# Reading a minibinder interface with a bacterial MoaD/ThiS protein

## The starting design

The starting design is a helical minibinder of 94 residues, set against a bacterial MoaD/ThiS family protein. Every structure and outcome here is computed, and none comes from a binding measurement.

Target sequence: MSVSIHIPTALRPYADRQATVEAEGGDVAELLQHLVQSHPQLRPHLFTADGQLRSFVNVYVNDEDIRYTGSERTPVKPSDTLSIIPSIAGGCCAGRCCGSHRL

Starting binder sequence: SPEMREQLTFLRTNLAALRSMLGGAGASQEVLDEVQELIDIVDEGRRNGMTESIRTRIRAQADRVREVFQKEPHPKDIADRMDFLHTFAQAIAN

Folding the sequences together gives this model.
Amino acid sequence: MSVSIHIPTALRPYADRQATVEAEGGDVAELLQHLVQSHPQLRPHLFTADGQLRSFVNVYVNDEDIRYTGSERTPVKPSDTLSIIPSIAGGCCAGRCCGSHRL
Amino acid sequence: SPEMREQLTFLRTNLAALRSMLGGAGASQEVLDEVQELIDIVDEGRRNGMTESIRTRIRAQADRVREVFQKEPHPKDIADRMDFLHTFAQAIAN
């Protein structure tokens, strides 16, 4: 069971230059672990040395912030799309992936 | 390359945000100055391309910023952002 994960432009060199990567898992935590196992260079950008997801790395499932749906335990389905957005200042870091599809 | 320019722009934007957060949190002038120096080197890379000289300077200055940052206490939220930006800078300059 695979789910599409959208990779922000700044991190794509660490995901073999792919905008979207397929990962397996039933919730966000499992998907992220599978992602970084497949692409080890993503791990230090997404997680602290303690193994915790960085607080400013926002994760969206179908354009909804997982903080409103169950955080890392948010269940996901193959029809869902997960987006990873690191945002130091709380806004969109790259522009394109955050603003273009809400209409 | 377009990807490198986007990565440098991302780094520059987030370093500026970090510097602003540090200033608002009362960080020392030494920390603020070292972050600004890294911003300036990144801007040089954006203008001139990522030469080996610029890569070496980014790596060294990122380490310097981290070193100076660790000499004083910072909120955990800011420290996590600094750790990320140090990691990102090292990766793109490698």
């Amino acid at each position: 069971m695979s789910v599409s994960i959208h990779i922000p432009t700044a991190l794509r060199p660490y995901a073999d230059r792919q905008a979207t990567v397929e990962a397996e898992g039933g919730d966000v935590a499992e998907l992220l672990q599978h992602l970084v196992q497949s692409h080890p260079q993503l791990r230090p950008h997404l997680f602290t040395a303690d193994g915790q997801l960085r607080s400013f790395v926002n994760v969206y499932v179908n354009d909804e912030d997982i903080r409103y749906t169950g955080s890392e335990r948010t269940p996901v389905k193959p029809s869902d799309t997960l987006s990873i957005i690191p945002s130091i200042a709380g806004g969109c870091c790259a522009g394109r992936c955050c603003g273009s599809h809400r209409l | 390359s377009p990807e490198m320019r986007e990565q440098l722009t991302f780094l520059r934007t987030n370093l500026a945000a970090l510097r602003s957060m540090l200033g608002g949190a009362g960080a020392s002038q030494e920390v603020l100055d070292e972050v600004q120096e890294l911003i300036d080197i990144v801007d040089e890379g954006r203008r001139n391309g990522m030469t080996e000289s610029i890569r070496t300077r980014i790596r060294a200055q990122a380490d310097r910023v981290r070193e100076v940052f660790q000499k004083e206490p910072h909120p955990k939220d800011i420290a996590d952002r600094m750790d990320f930006l140090h990691t990102f800078a090292q990766a793109i300059a490698n």

The binder meets the target with two helices. On helix 1, E3 forms a salt bridge with target R17, and E6 rests on target T9. Q7 lies against target P13 and hydrogen-bonds to target Y14 and the backbone of target A10. F10 covers target A10 and P86, while N14 touches target I88.

On helix 4, D80 and D83 both pair with target R54, and R81 lies along target F56 and I88. F84 sits among target H45, R54 and F56, and F88 among target A10, L11 and H45. Toward the end of the helix, T87 meets target P44 and H45, and A91 meets target Y14.

Each trial mutates the current lead, meaning the best design so far, and is compared with it. Mutations always refer to the binder.

## Trial 1: E3D

Binding-wise, the E3D variant is predicted to be improved. Near the start of helix 1, the glutamate both packs against target R17 and forms a salt bridge with it. Aspartate, one methylene shorter, gives up that packing but keeps the salt bridge. It may hold the charge in place with less flexibility to lose, though the contacts alone do not explain the gain. E3D is carried forward.

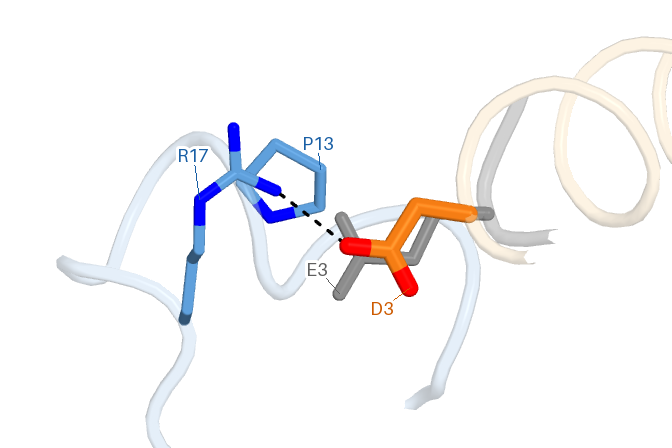
E3D beside target P13 and R17, with the old side chain gray, the new one orange and target residues blue. The close-ups each come from a single predicted structure, whose polar contacts are dashed; the discussion ignores those that don't recur across predictions.

## Trial 2: Q7N

The Q7N variant is expected to bind far more weakly than the current lead. Q7 packs on target A10 and P13 and hydrogen-bonds to the A10 backbone, whereas the asparagine variant cannot be placed reliably. The amide is unchanged, so the likely problem is reach: a shorter side chain may fall short of the target backbone. Q7 stays.

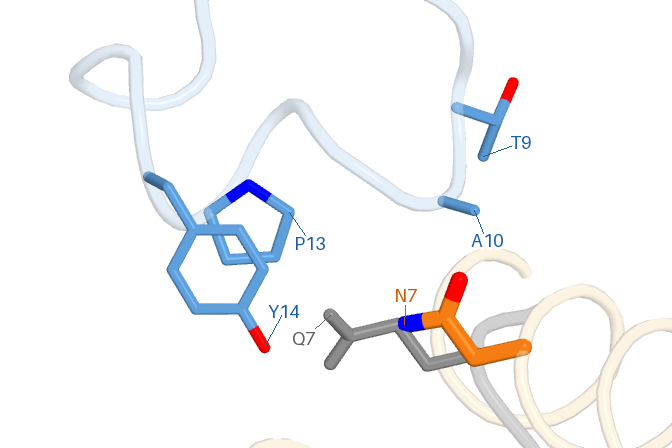
Q7N with target T9, A10, P13 and Y14.

## Trial 3: R81W and F84I

The predicted outcome for R81W with F84I is a large loss of binding. In the lead, R81 lies on target F56 and I88 and hydrogen-bonds to the I88 backbone, while F84 touches target H45, R54, F56 and I88. No dependable arrangement emerges for the variant. A flexible cation becomes a bulky ring and a flat ring becomes a branched chain, and either could spoil the fit. Neither is kept.

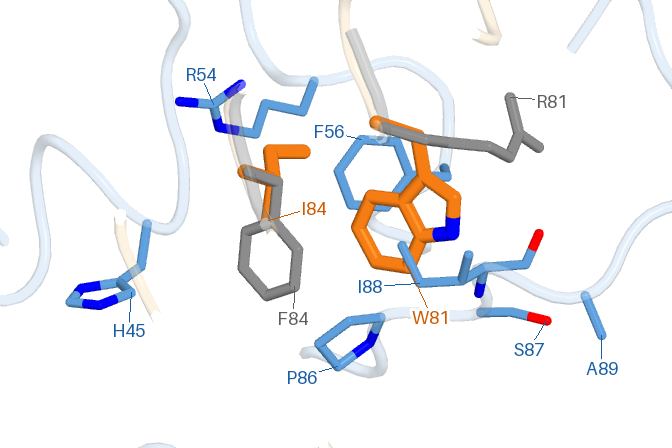
R81W and F84I laid onto the earlier design's pose, near target H45, R54, F56 and I88.

## Trial 4: R81Q and A91W

With R81Q and A91W, the binder is predicted to bind much less tightly, and its position becomes uncertain. Glutamine lacks the charge and some of the reach that R81 brings to target F56 and I88. Tryptophan may crowd target Y14, which the small A91 already touches. The two effects cannot be separated, and both mutations are dropped.

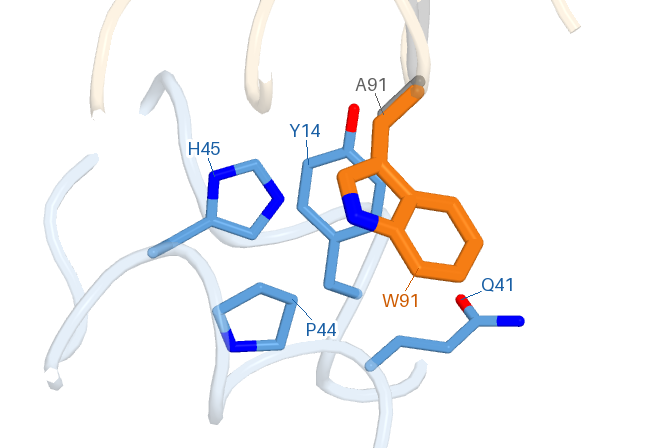
A91W with target Y14, Q41, P44 and H45.

## Trial 5: F84T

For the F84T variant, predicted affinity falls sharply, and no credible complex is obtained. Threonine is small and polar, so it probably cannot span the surface that the ring covers across target H45, R54, F56 and I88. Its β-branching also suits a helix poorly. F84 remains.

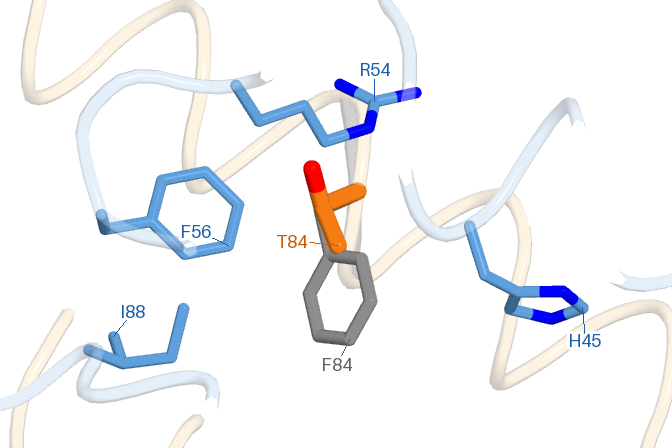
F84T laid onto the earlier design's pose, among target H45, R54, F56 and I88.

## Trial 6: F84L

Binding-wise, the F84L variant is predicted to be severely impaired, again without a settled placement. Leucine is hydrophobic and comfortable in a helix, so those properties alone seem insufficient. The histidine, arginine and phenylalanine of this target patch all have flat groups, which plausibly favor a broad aromatic partner. The lead is unchanged.

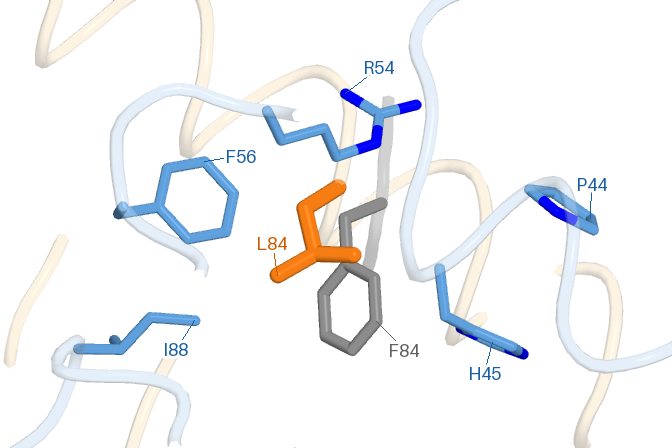
F84L with target P44, H45, R54, F56 and I88.

## Trial 7: D80N

Computed binding for D80N is far weaker than that of the current lead. D80, on helix 4, forms a salt bridge and a backbone hydrogen bond with target R54, packs on target R54 and F56, and hydrogen-bonds to the backbone of target S55. The variant has no trustworthy binding mode. Since asparagine preserves the size but removes the charge, the carboxylate is probably what this loop needs. D80 stays.

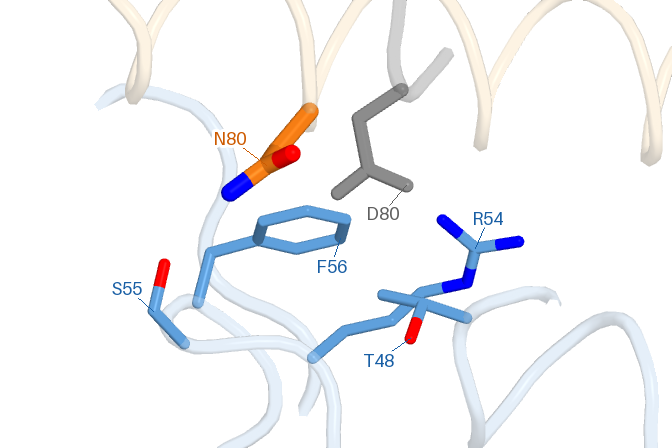
D80N beside target T48, R54, S55 and F56.

## Trial 8: F10L

Against the current lead, the expected outcome for F10L is a large loss. The binder's F10 rests on target A10 and P86, and with leucine the modelled complex is unreliable. Aromatic faces pack well against proline rings, an interaction that leucine may be unable to replace. The mutation is discarded.

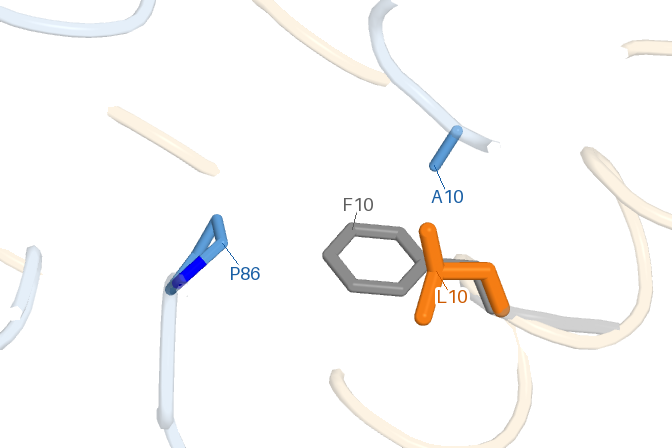
F10L laid onto the earlier design's pose, beside target A10 and P86.

## Trial 9: F10Y

With F10Y, the binder is expected to hold the target much less tightly, and no clear docking arrangement is found. Tyrosine keeps the ring but adds a hydroxyl, which may lack room or a polar partner near target A10 and P86. Together with F10L, this suggests a close fit for phenylalanine itself, which is retained.

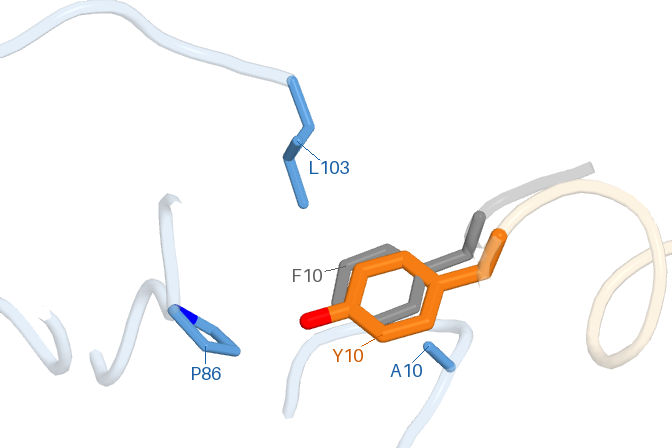
F10Y with target A10, P86 and L103.

## Trial 10: M21I and A91S

For the variant with M21I and A91S, predicted affinity rises greatly. On helix 1, M21 only grazes target I88 and G90, whereas I21 packs on C93 in the target's glycine-rich tail. S91 keeps the alanine's contact with target Y14, and binder R81 gains a hydrogen bond to the backbone of target G90.

The stiffer isoleucine may help settle the tail, and serine offers a hydroxyl near the tyrosine while adding little bulk. Neither can be given the credit alone. Both are carried forward.

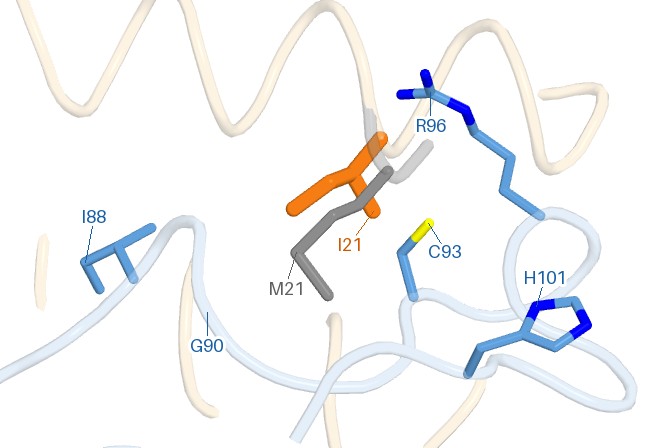
M21I with target I88, G90, C93, R96 and H101.

## Trial 11: D80L and R81Y

Binding-wise, the variant with D80L and R81Y is predicted to be badly impaired, with no convincing fit to the target. Leucine cannot reproduce the salt bridge from D80 to target R54. Tyrosine replaces an arginine that hydrogen-bonds to the backbones of target I88 and G90. D80N suggests that losing the acid could be enough, but the tyrosine's share is unknown. Both are dropped.

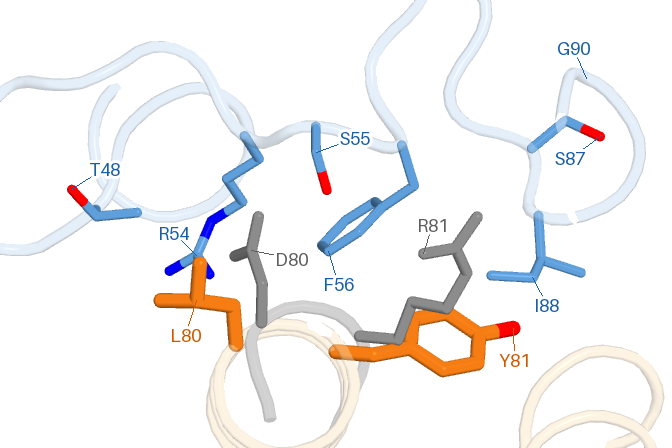
D80L and R81Y near target R54, S55, F56, I88 and G90.

## Trial 12: G24N and I92W

The variant with G24N and I92W has far weaker computed binding than the current lead. G24, on helix 1, brushes target A94 and R96, but N24 makes no lasting contact. On helix 4, W92 only skims target Y14, as I92 does. Elsewhere, binder D3 loses its packing on target P13, and binder D80 its hydrogen bond to the target S55 backbone. The added bulk may shift the binder without earning new contacts. Neither mutation is kept.

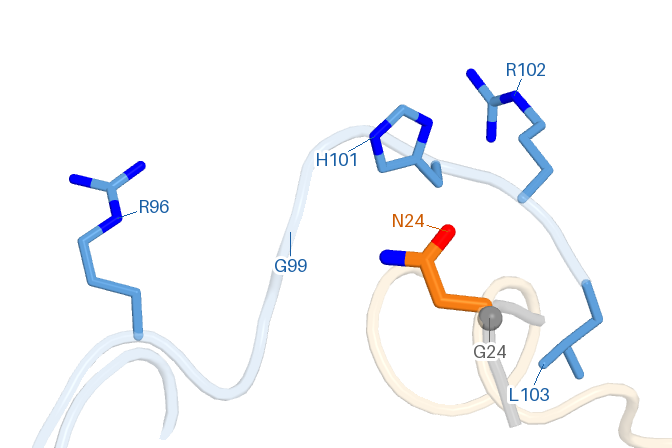
G24N with target R96, G99, H101, R102 and L103.

## Trial 13: F84T

The predicted outcome for F84T, now in the lead carrying I21 and S91, is again a large loss. The ring's packing on target H45, R54, F56 and I88 gives way to a complex with no secure placement. The gains elsewhere apparently cannot compensate, so F84 stays.

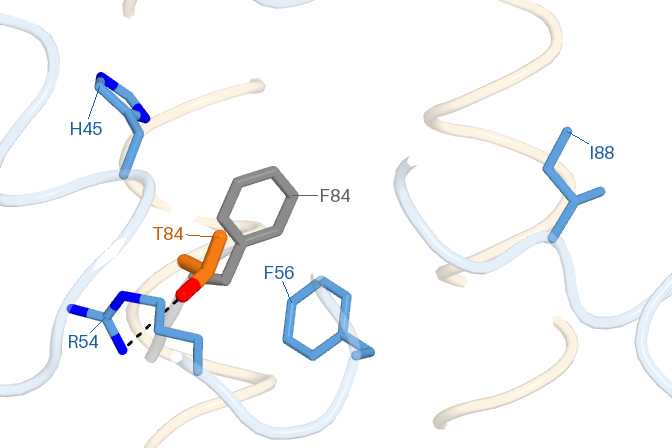
F84T among target H45, R54, F56 and I88.

## Trial 14: R81K

With R81K, the binder is predicted to bind more tightly. Lysine keeps the packing on target F56 and I88 and the hydrogen bond to the I88 backbone, but loses the bond to target G90. The contacts therefore do not account for the gain. Perhaps the slimmer cation fits more easily beside this stretch of target backbone. R81K joins the lead.

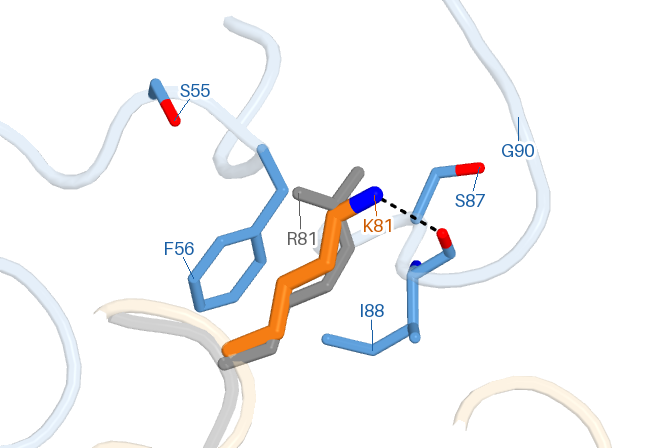
R81K with target S55, F56, S87, I88 and G90.

## Trial 15: K81R and F88H

For the variant with K81R and F88H, expected affinity falls steeply, and the binder's placement becomes unresolved. K81R simply restores the previous lead, which has a well-defined interface, so the further damage points to F88H. Binder F88 packs on target A10, L11 and H45, a largely nonpolar patch that probably suits a smaller, polar imidazole poorly. K81 and F88 remain.

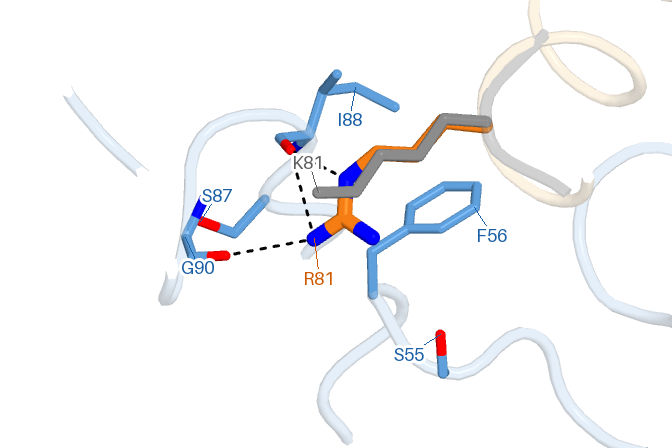
K81R with target S55, F56, S87, I88 and G90.

## Trial 16: I21V

Binding-wise, the I21V variant is predicted to be greatly impaired. In the current lead, I21 makes only glancing contact with target I88, and V21 just reaches target G91. Such light contacts do not explain so large a loss. The missing methyl group might matter to the binder's own packing or to how the target's tail lies. I21 is retained.

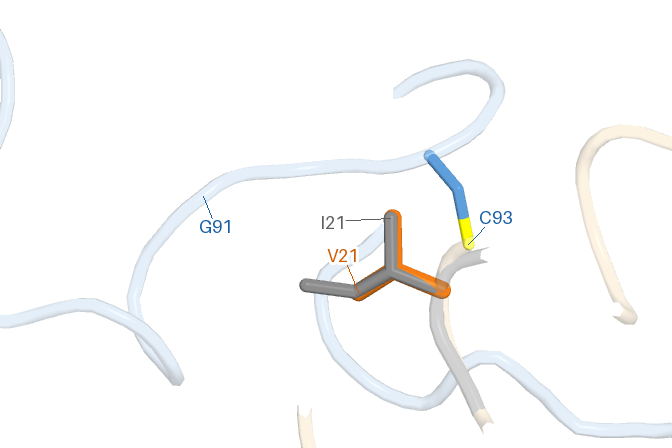
I21V near target G91 and C93, with the old binder laid onto the new pose.

## Trial 17: A17G

The A17G variant is expected to bind more weakly than the current lead. Binder A17, on helix 1, packs against target A89, which glycine scarcely touches. Removing the methyl group probably costs a small hydrophobic contact, and glycine also tends to loosen a helix. The alanine stays.

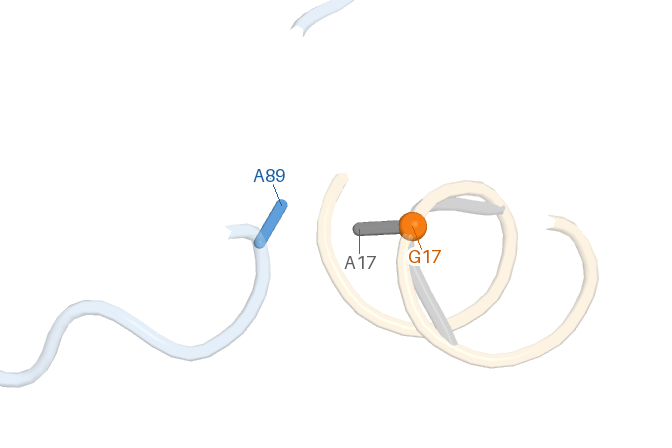
A17G beside target A89, with the old binder laid onto the new pose.

## Trial 18: K81F

Relative to the current lead, the computed outcome for K81F is a large loss. Phenylalanine still packs on target F56 and I88 but cannot donate the hydrogen bond to the I88 backbone. Binder N14 also loses contact with target I88, and binder A17 with target A89. This suggests that the lysine helps hold that target segment against helix 1, which packing alone does not achieve. K81 is kept.

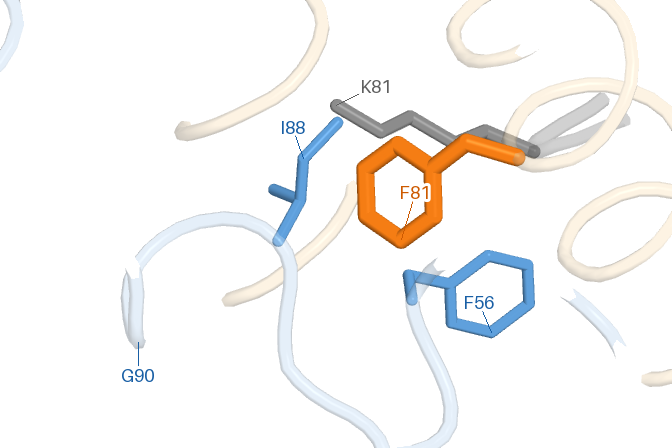
K81F with target F56, I88 and G90.

## Trial 19: E6A and A17R

With E6A and A17R, the binder is predicted to bind less tightly. Binder E6 packs on target T9, which alanine only brushes. The new arginine packs on target I88, in place of the alanine's contact with target A89. On helix 4, D80 and K81 lose their hydrogen bonds to the backbones of target S55 and I88, respectively. The long arginine may displace the target loop, but the mutation at position 6 could also contribute. Neither is adopted.

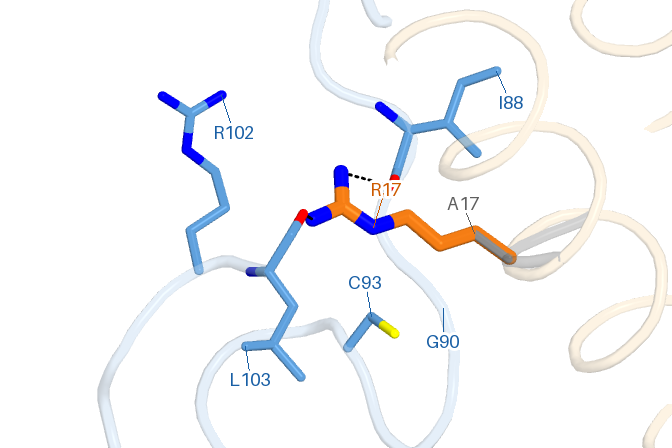
A17R near target I88, G90, C93, R102 and L103, with the old binder laid onto the new pose.

## The final design

The best design overall comes from trial 14 and carries E3D, M21I, R81K and A91S.

Final binder sequence: SPDMREQLTFLRTNLAALRSILGGAGASQEVLDEVQELIDIVDEGRRNGMTESIRTRIRAQADRVREVFQKEPHPKDIADKMDFLHTFAQSIAN

Its predicted binding is far better than that of the starting design, and its interface is modelled with confidence. In this complex, binder S91 hydrogen-bonds to target Y14 as well as packing against it.

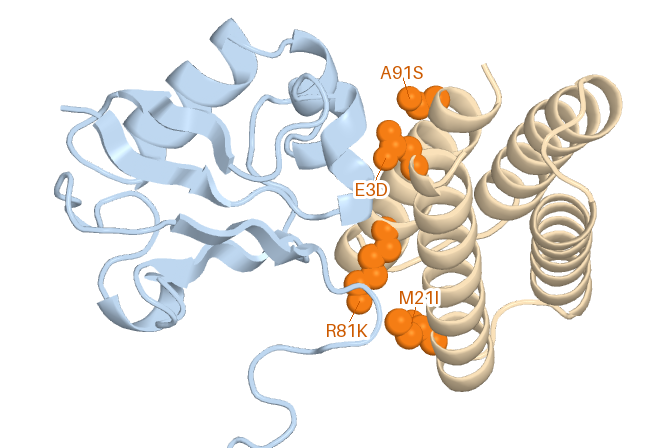
The whole final complex, with the target pale blue, the binder pale orange and side chains that differ from the start as orange spheres.

## What this target wants from a binder

The predictions favor phenylalanine at three binder positions: F10 against target A10 and P86, F84 against target H45, R54, F56 and I88, and F88 against target A10, L11 and H45. Around these rings they favor polar groups of the right charge and length. D80 supplies an acid for target R54, Q7 reaches the target A10 backbone, and D3 is preferred to glutamate opposite target R17. Position 81 does best with lysine, a slim, flexible donor that lies on target F56 and hydrogen-bonds to the target I88 backbone.

At the margins, the predictions favor alanine at binder position 17 and isoleucine at 21, with serine at 91 supported only in company with that isoleucine. They argue against replacing the three phenylalanines, neutralizing D80, shortening Q7 or I21, or putting an aromatic ring at position 81. Extra bulk at the rim brings no predicted benefit in the combinations tried, and even a conservative substitution can carry a large predicted cost.